# Minibinder design against an SH3 domain-containing protein

The target is an SH3 domain-containing protein from Enterobacterales.

Target sequence: MRLILFLSFLVSSFLSWGECSDINISAEQKQSLNSTAESNYIVKYKSRVYFYSAPDEMCRIKNIFIIKNDVVSIYAEYKGFSSVMFFRKNGDPVSGWIHSDSIEPIGTGVGPKE

Starting binder: SELLAAYQAELPRLKERFIYYRRFIRRADLEATAKLPGPVRAGDPSPPPSPELVEATREHPRYFREIVETREKIEALQ

Backbone model:
Amino acid sequence: MRLILFLSFLVSSFLSWGECSDINISAEQKQSLNSTAESNYIVKYKSRVYFYSAPDEMCRIKNIFIIKNDVVSIYAEYKGFSSVMFFRKNGDPVSGWIHSDSIEPIGTGVGPKE
Amino acid sequence: SELLAAYQAELPRLKERFIYYRRFIRRADLEATAKLPGPVRAGDPSPPPSPELVEATREHPRYFREIVETREKIEALQ
């Protein structure tokens, strides 16, 4: 067995792991599911907030975003990303990961009064 | 207790259904957005959903709620 052949095998195995689909599947096994049934959050960032197909910076979905004051439902968190669902006006969902820092809870008791 | 064991056994099934519907919605989103010429706001008008997507949209949050409720029952029995 040549060392070169062994290293080539290892490199191939590493490269196949980097796919965003595989990253998302791994995250689904490790994510922290939200503890409450209704967890609505509002987008606080002034710039576009993009969805990710996996909780990794490399996995940004280029063609769809939400903006400040859009409301999302949060289901899970992993590595600084929140797994969310956003409902369009026609009721269609958009599901994906977004940066957790881009959102805040709606109507929290720690914030301003209504 | 037998009730506790029943709830604990139910969690994996509920999580599997929850993940199934999330993946279904996410796949539909990826397919739809891949056809777009450039970035769009998610709130912009879109074509009507398929009946399967309507079902997934209803079922995904329902399974999530069942997971939360089942965990609450488990905690209450411990």

All structures and binding changes described here are computed predictions, not laboratory measurements.

## The connecting loop and the end of helix 1

Under P49A, the predicted affinity of this binder does not move appreciably. P49, in the loop between the binder's helices, rests against target D92, which alanine only grazes. That contact seems to contribute little, and the starting design remains the baseline.

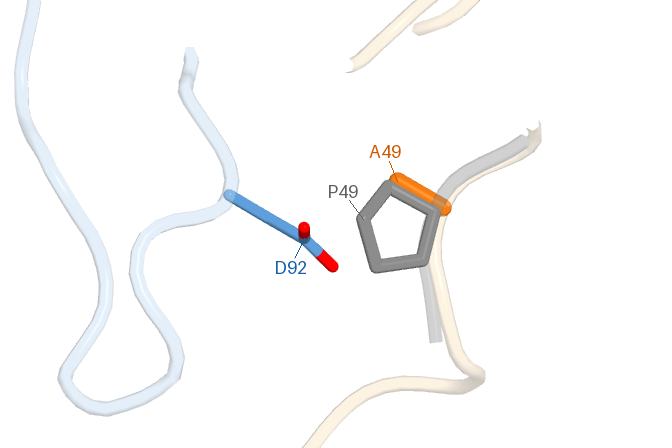
P49A beside target D92, with the old side chain gray, the new one orange and target residues blue. These views use one predicted model apiece and draw its polar contacts as dashes; some don't hold up in repeat predictions, and the text doesn't count them.

With D29E/T33Q, the predicted affinity rises. In helix 1, D29 touches target V94 and hydrogen-bonds to the backbone of target S95. The longer glutamate keeps V94 and trades the hydrogen bond for a salt bridge with target R88. Q33 retains the backbone hydrogen bond to target N63 and leans on that residue instead of target I64. Extra reach may help, but neither change can be credited alone. Both enter the baseline.

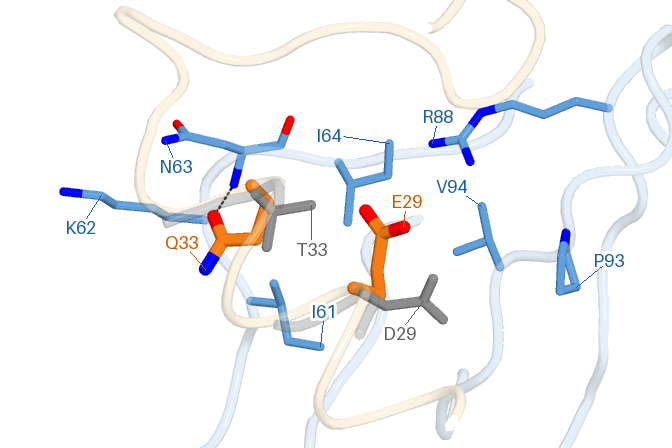
D29E/T33Q with target N63, I64, R88 and V94.

## The two helices

The complex with the V68L mutant is predicted to be looser than with the baseline. V68, in helix 2, sits against target S35 and T36. Leucine also reaches target A37, but binder R65 loses its contact there. The larger side chain may simply displace a neighbour, so valine stays.

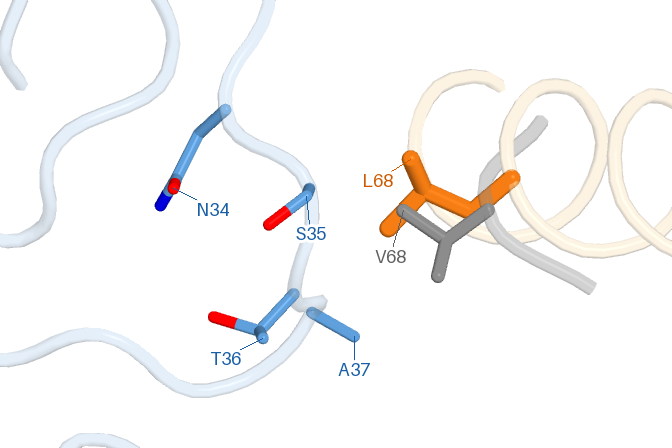
V68L against target N34, S35, T36 and A37.

In this model, R22W appears to leave the binder much worse at binding. R22, in helix 1, forms a salt bridge with target E28 and hydrogen bonds with target Q31 and S83. Tryptophan spreads over E28, S83, V84, S95 and G96 without making those bonds, and binder R26 and S46 lose hydrogen bonds too. Bulk is apparently a poor substitute for charge in this polar site.

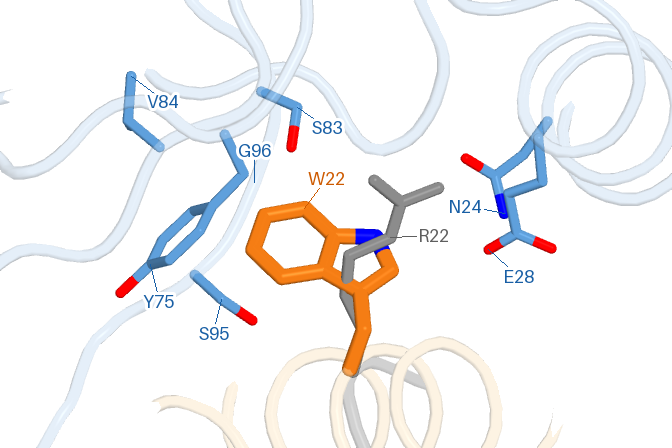
R22W among target E28, S83, V84, S95 and G96.

## The loop along target F65 and its flanking helices

The binder with R41T is a far weaker predicted hit than the baseline. Loop residue R41 lies along target F65 and I67 and forms a salt bridge with target D70. The mutant cannot be placed on the target with confidence, so its contacts are unknown. Threonine is plausibly too short to cover the hydrophobic pair and reach the acid.

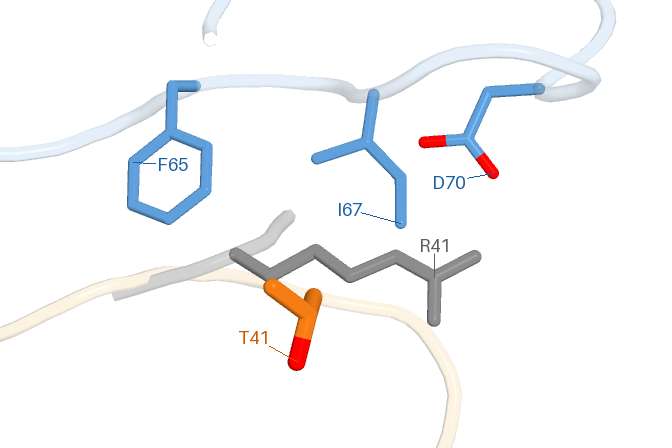
R41T, laid onto the earlier design's pose, with target F65, I67 and D70.

Under R26H/V68H, the modelled affinity moves downward. R26, in helix 1, hydrogen-bonds to target S83, S95 and the G96 backbone. Histidine bonds to the S95 backbone and touches target S53, but gives up S83 and G96. H68 adds hydrogen bonds to the backbone of target N34, S35 and T36, yet, like leucine, reaches A37 while binder R65 loses it. Either change could be responsible, and neither is kept.

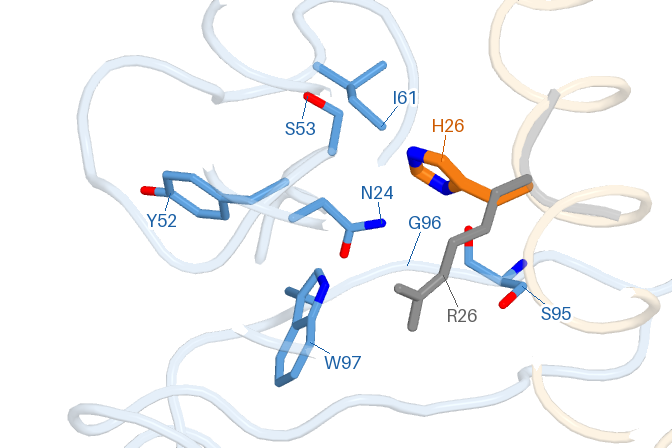
R26H near target S53, S95 and G96.

With R41Y, the predicted affinity rises. Tyrosine keeps the contacts with target F65 and I67, adds I66, and replaces the salt bridge to D70 with a hydrogen bond. The site therefore seems not to require a positive charge: a broad ring with a polar tip suits hydrophobic residues bordered by an acid. Although binder S46 and L53 lose contacts elsewhere, Y41 joins the baseline.

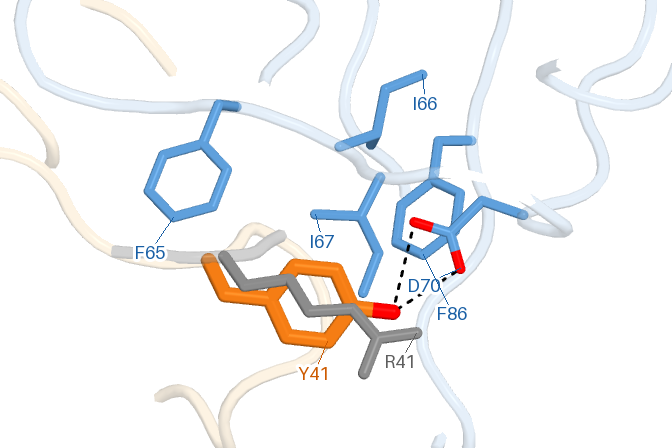
R41Y with target F65, I66, I67 and D70.

The complex with the A42M mutant is predicted to be much looser than with the baseline. Loop residue A42 nestles against target I64 and F86, and its backbone hydrogen-bonds to target F65 and R88. Methionine preserves all this and also presses on target R88 and V94. However, the salt bridge from binder E29 to R88 disappears, as do contacts made by binder I25 and P39. Crowding is the likely cost, despite new hydrogen bonds from the loop.

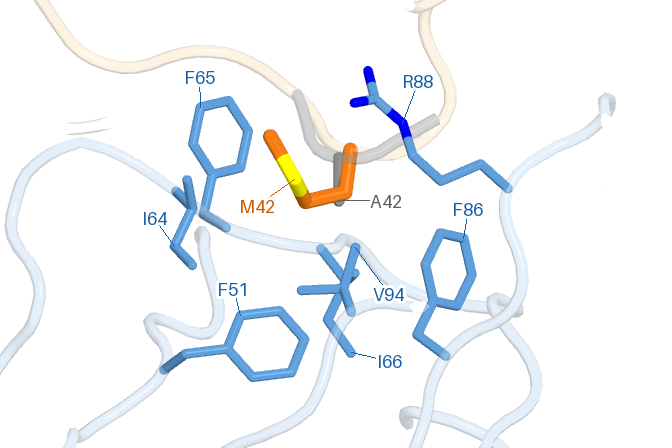
A42M among target I64, F65, F86, R88 and V94.

## The helix faces near target Y75, E28 and V94

In this model, F64W appears to leave the binder much worse at binding. Binder F64, in helix 2, contacts target L33, N34, A37 and Y75, and tryptophan touches the same set. The losses appear in helix 1, where I19, R22 and I25 give up contacts with target E28, Q31 and M85, respectively. The larger ring may shift how both helices sit, though its own contacts do not explain the drop.

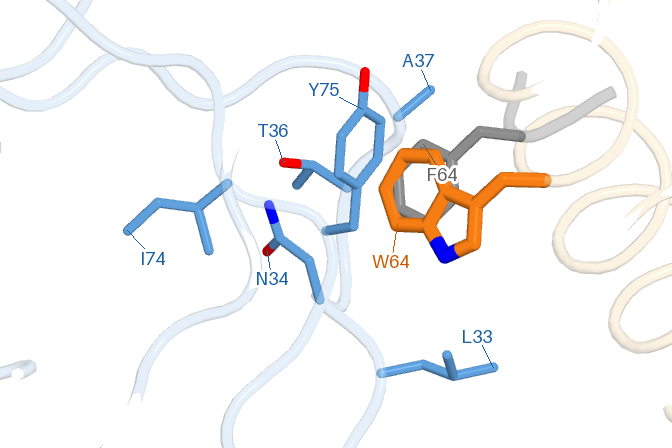
F64W with target L33, N34, A37 and Y75.

The binder with R23I is a far weaker predicted hit than the baseline. R23, in helix 1, forms a salt bridge with target E28, whereas isoleucine merely brushes target N24. Binder I25 and R26 also lose some of their contact with the target strand around S95. This suggests that E28 is best met by both R22 and R23.

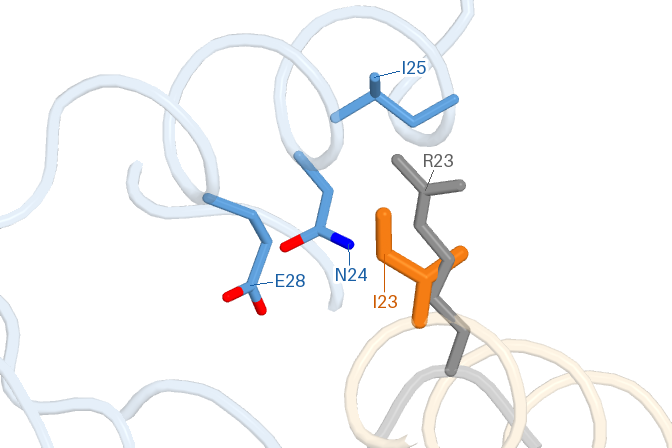
R23I beside target N24, I25 and E28.

Under E29M, the predicted affinity moves upward. Methionine gives up the salt bridge to target R88 and keeps the contact with target V94, while binder Q33 gains contact with target N63, including a hydrogen bond to its backbone. A nonpolar side chain may suit V94 better than an acid, which is costly to strip of water. The salt bridge looks dispensable, so its loss alone is unlikely to explain A42M. M29 is carried forward.

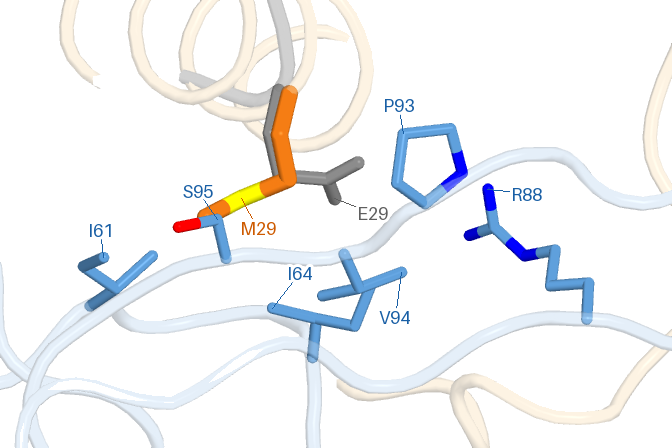
E29M near target I64, R88 and V94.

With R22Y/P47K, the computed affinity falls sharply. Tyrosine touches target E28 and hydrogen-bonds to target S83, but lacks arginine's salt bridge and its bond to target Q31. In the loop, P47 only skims target N90 and D92, and lysine only skims D92. The result of R22W makes position 22 the likelier cause, although replacing proline could also loosen the loop. The baseline is unchanged.

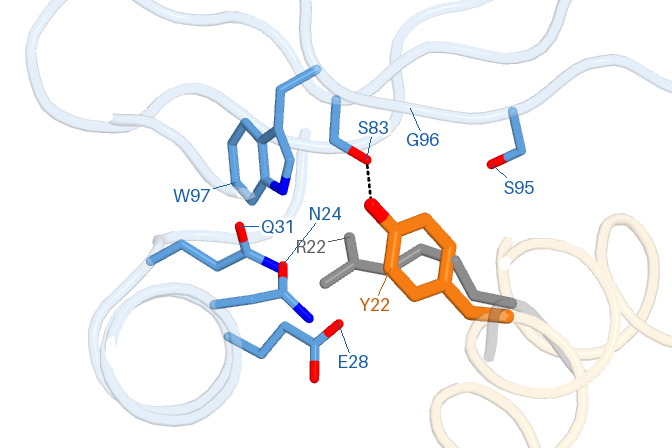
R22Y with target E28, Q31 and S83.

The complex with the K15E mutant is predicted to be about as tight as with the baseline. K15, in helix 1, rests on target L33, which glutamate hardly reaches. Tolerance of a charge reversal suggests a peripheral position. Lysine stays.

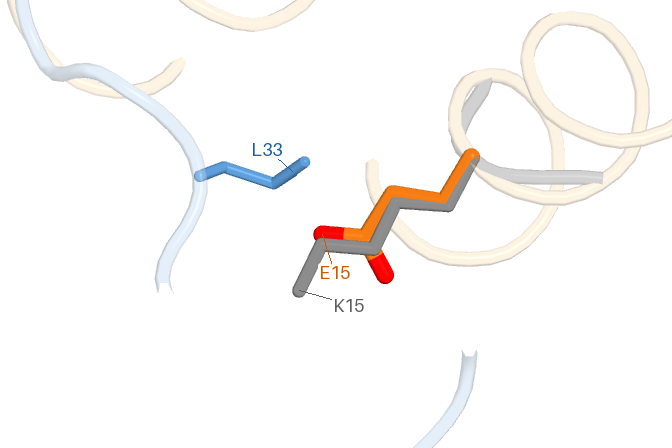
K15E beside target L33.

In this model, F18Y appears to leave the binder no better or worse at binding. Either ring lies against target Y75 from helix 1, and the added hydroxyl finds no bonding partner on the target. The ring presumably does the work, and F18 is retained.

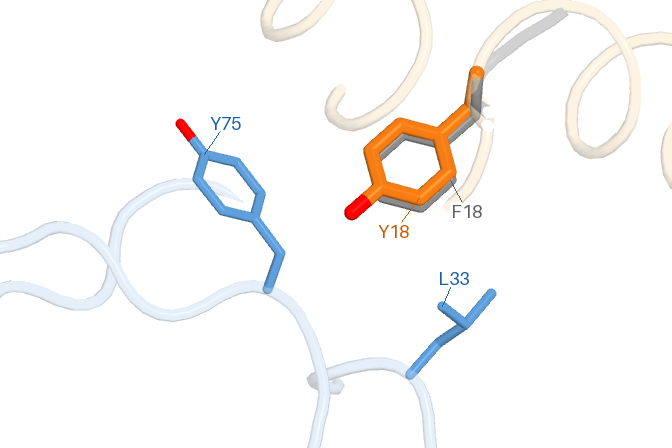
F18Y with target L33 and Y75.

## Around target S95, D70 and A37

The binder with R26P/Y41R is a far weaker predicted hit than the baseline. Proline touches only target S53, abandoning the hydrogen bonds of R26, and binder R22 loses its bonds to target E28 and S83. Proline also tends to disrupt a helix. R41 restores the salt bridge to target D70 but loses target I66. Since arginine has already fared worse than tyrosine here, both changes probably contribute.

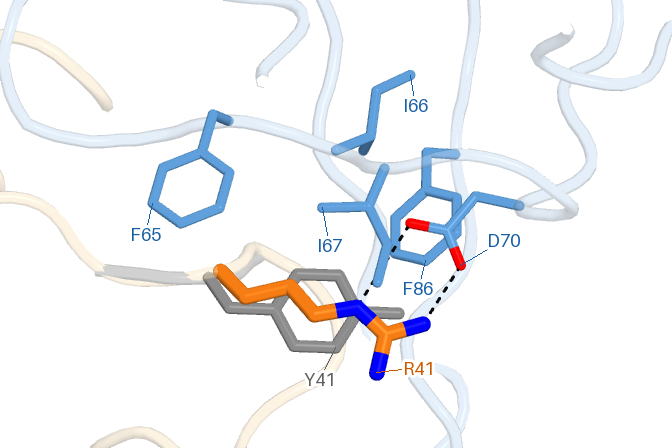
Y41R with target F65, I66, I67 and D70.

Under F64Y, the predicted affinity moves downward. Tyrosine keeps target A37 and Y75, touches T36, and hydrogen-bonds to the backbone of target N34 and T36. Binder K15 loses target L33. These contacts do not readily explain the decline, but together with F64W they suggest a site with little room beyond a phenyl ring. Phenylalanine stays.

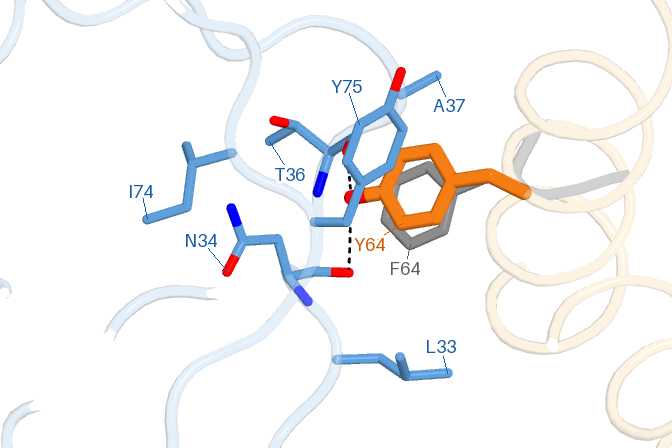
F64Y with target N34, T36, A37 and Y75.

With Y41H/F64V, the predicted affinity falls steeply. Histidine keeps most of tyrosine's contacts, including the hydrogen bond to target D70. Valine retains target Y75 and touches S35 but loses N34 and A37, while binder R26, R65 and V68 also lose contacts. An underfilled site at position 64 is a plausible cause, though the two changes are not tested separately. Neither is kept.

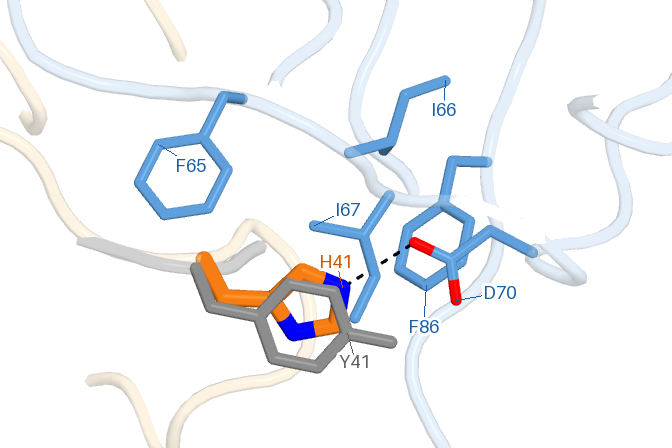
Y41H with target F65, I66, I67 and D70.

## The whole interface

The best design is the baseline established by E29M, which differs from the start by D29M/T33Q/R41Y. It is predicted to bind far better than the starting binder, with a confidently modelled interface.

Final binder: SELLAAYQAELPRLKERFIYYRRFIRRAMLEAQAKLPGPVYAGDPSPPPSPELVEATREHPRYFREIVETREKIEALQ

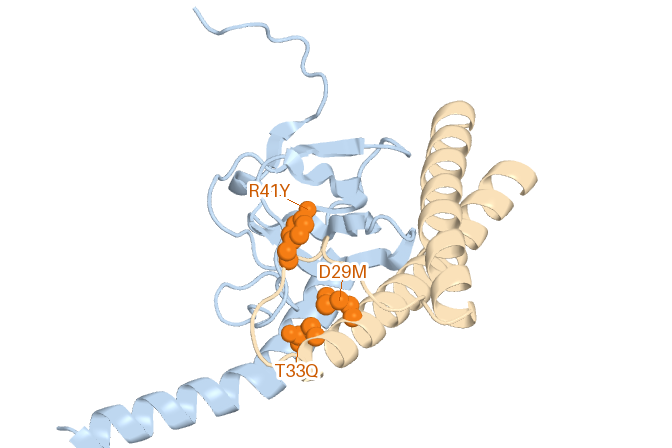
The final complex, with the target pale blue, the binder pale orange and the side chains that differ from the start as orange spheres.

In helix 1, the predictions favor arginines at binder positions 22 and 23, both paired with target E28. They also favor keeping R26 for its hydrogen bonds to target S83, S95 and G96, although it is only replaced alongside other changes. Position 29 does best with methionine against target V94. Q33 fits beside target N63, but its own contribution is not isolated.

In the loop, binder V40 and A42 make backbone hydrogen bonds along target N63 and F65. The predictions favor tyrosine at position 41, covering target F65, I66 and I67 while bonding to D70, and a small side chain at 42. In helix 2, they favor phenylalanine at 64 against target A37 and Y75, and a compact valine at 68. Binder positions 15, 18 and 49 tolerate the changes tried.

The changes to avoid are uncharged replacements for the arginines facing target E28, a short side chain at 41, proline in helix 1, and added bulk at 42, 64 or 68. On this target, a side chain that gains contacts often lowers predicted affinity while its neighbours lose theirs.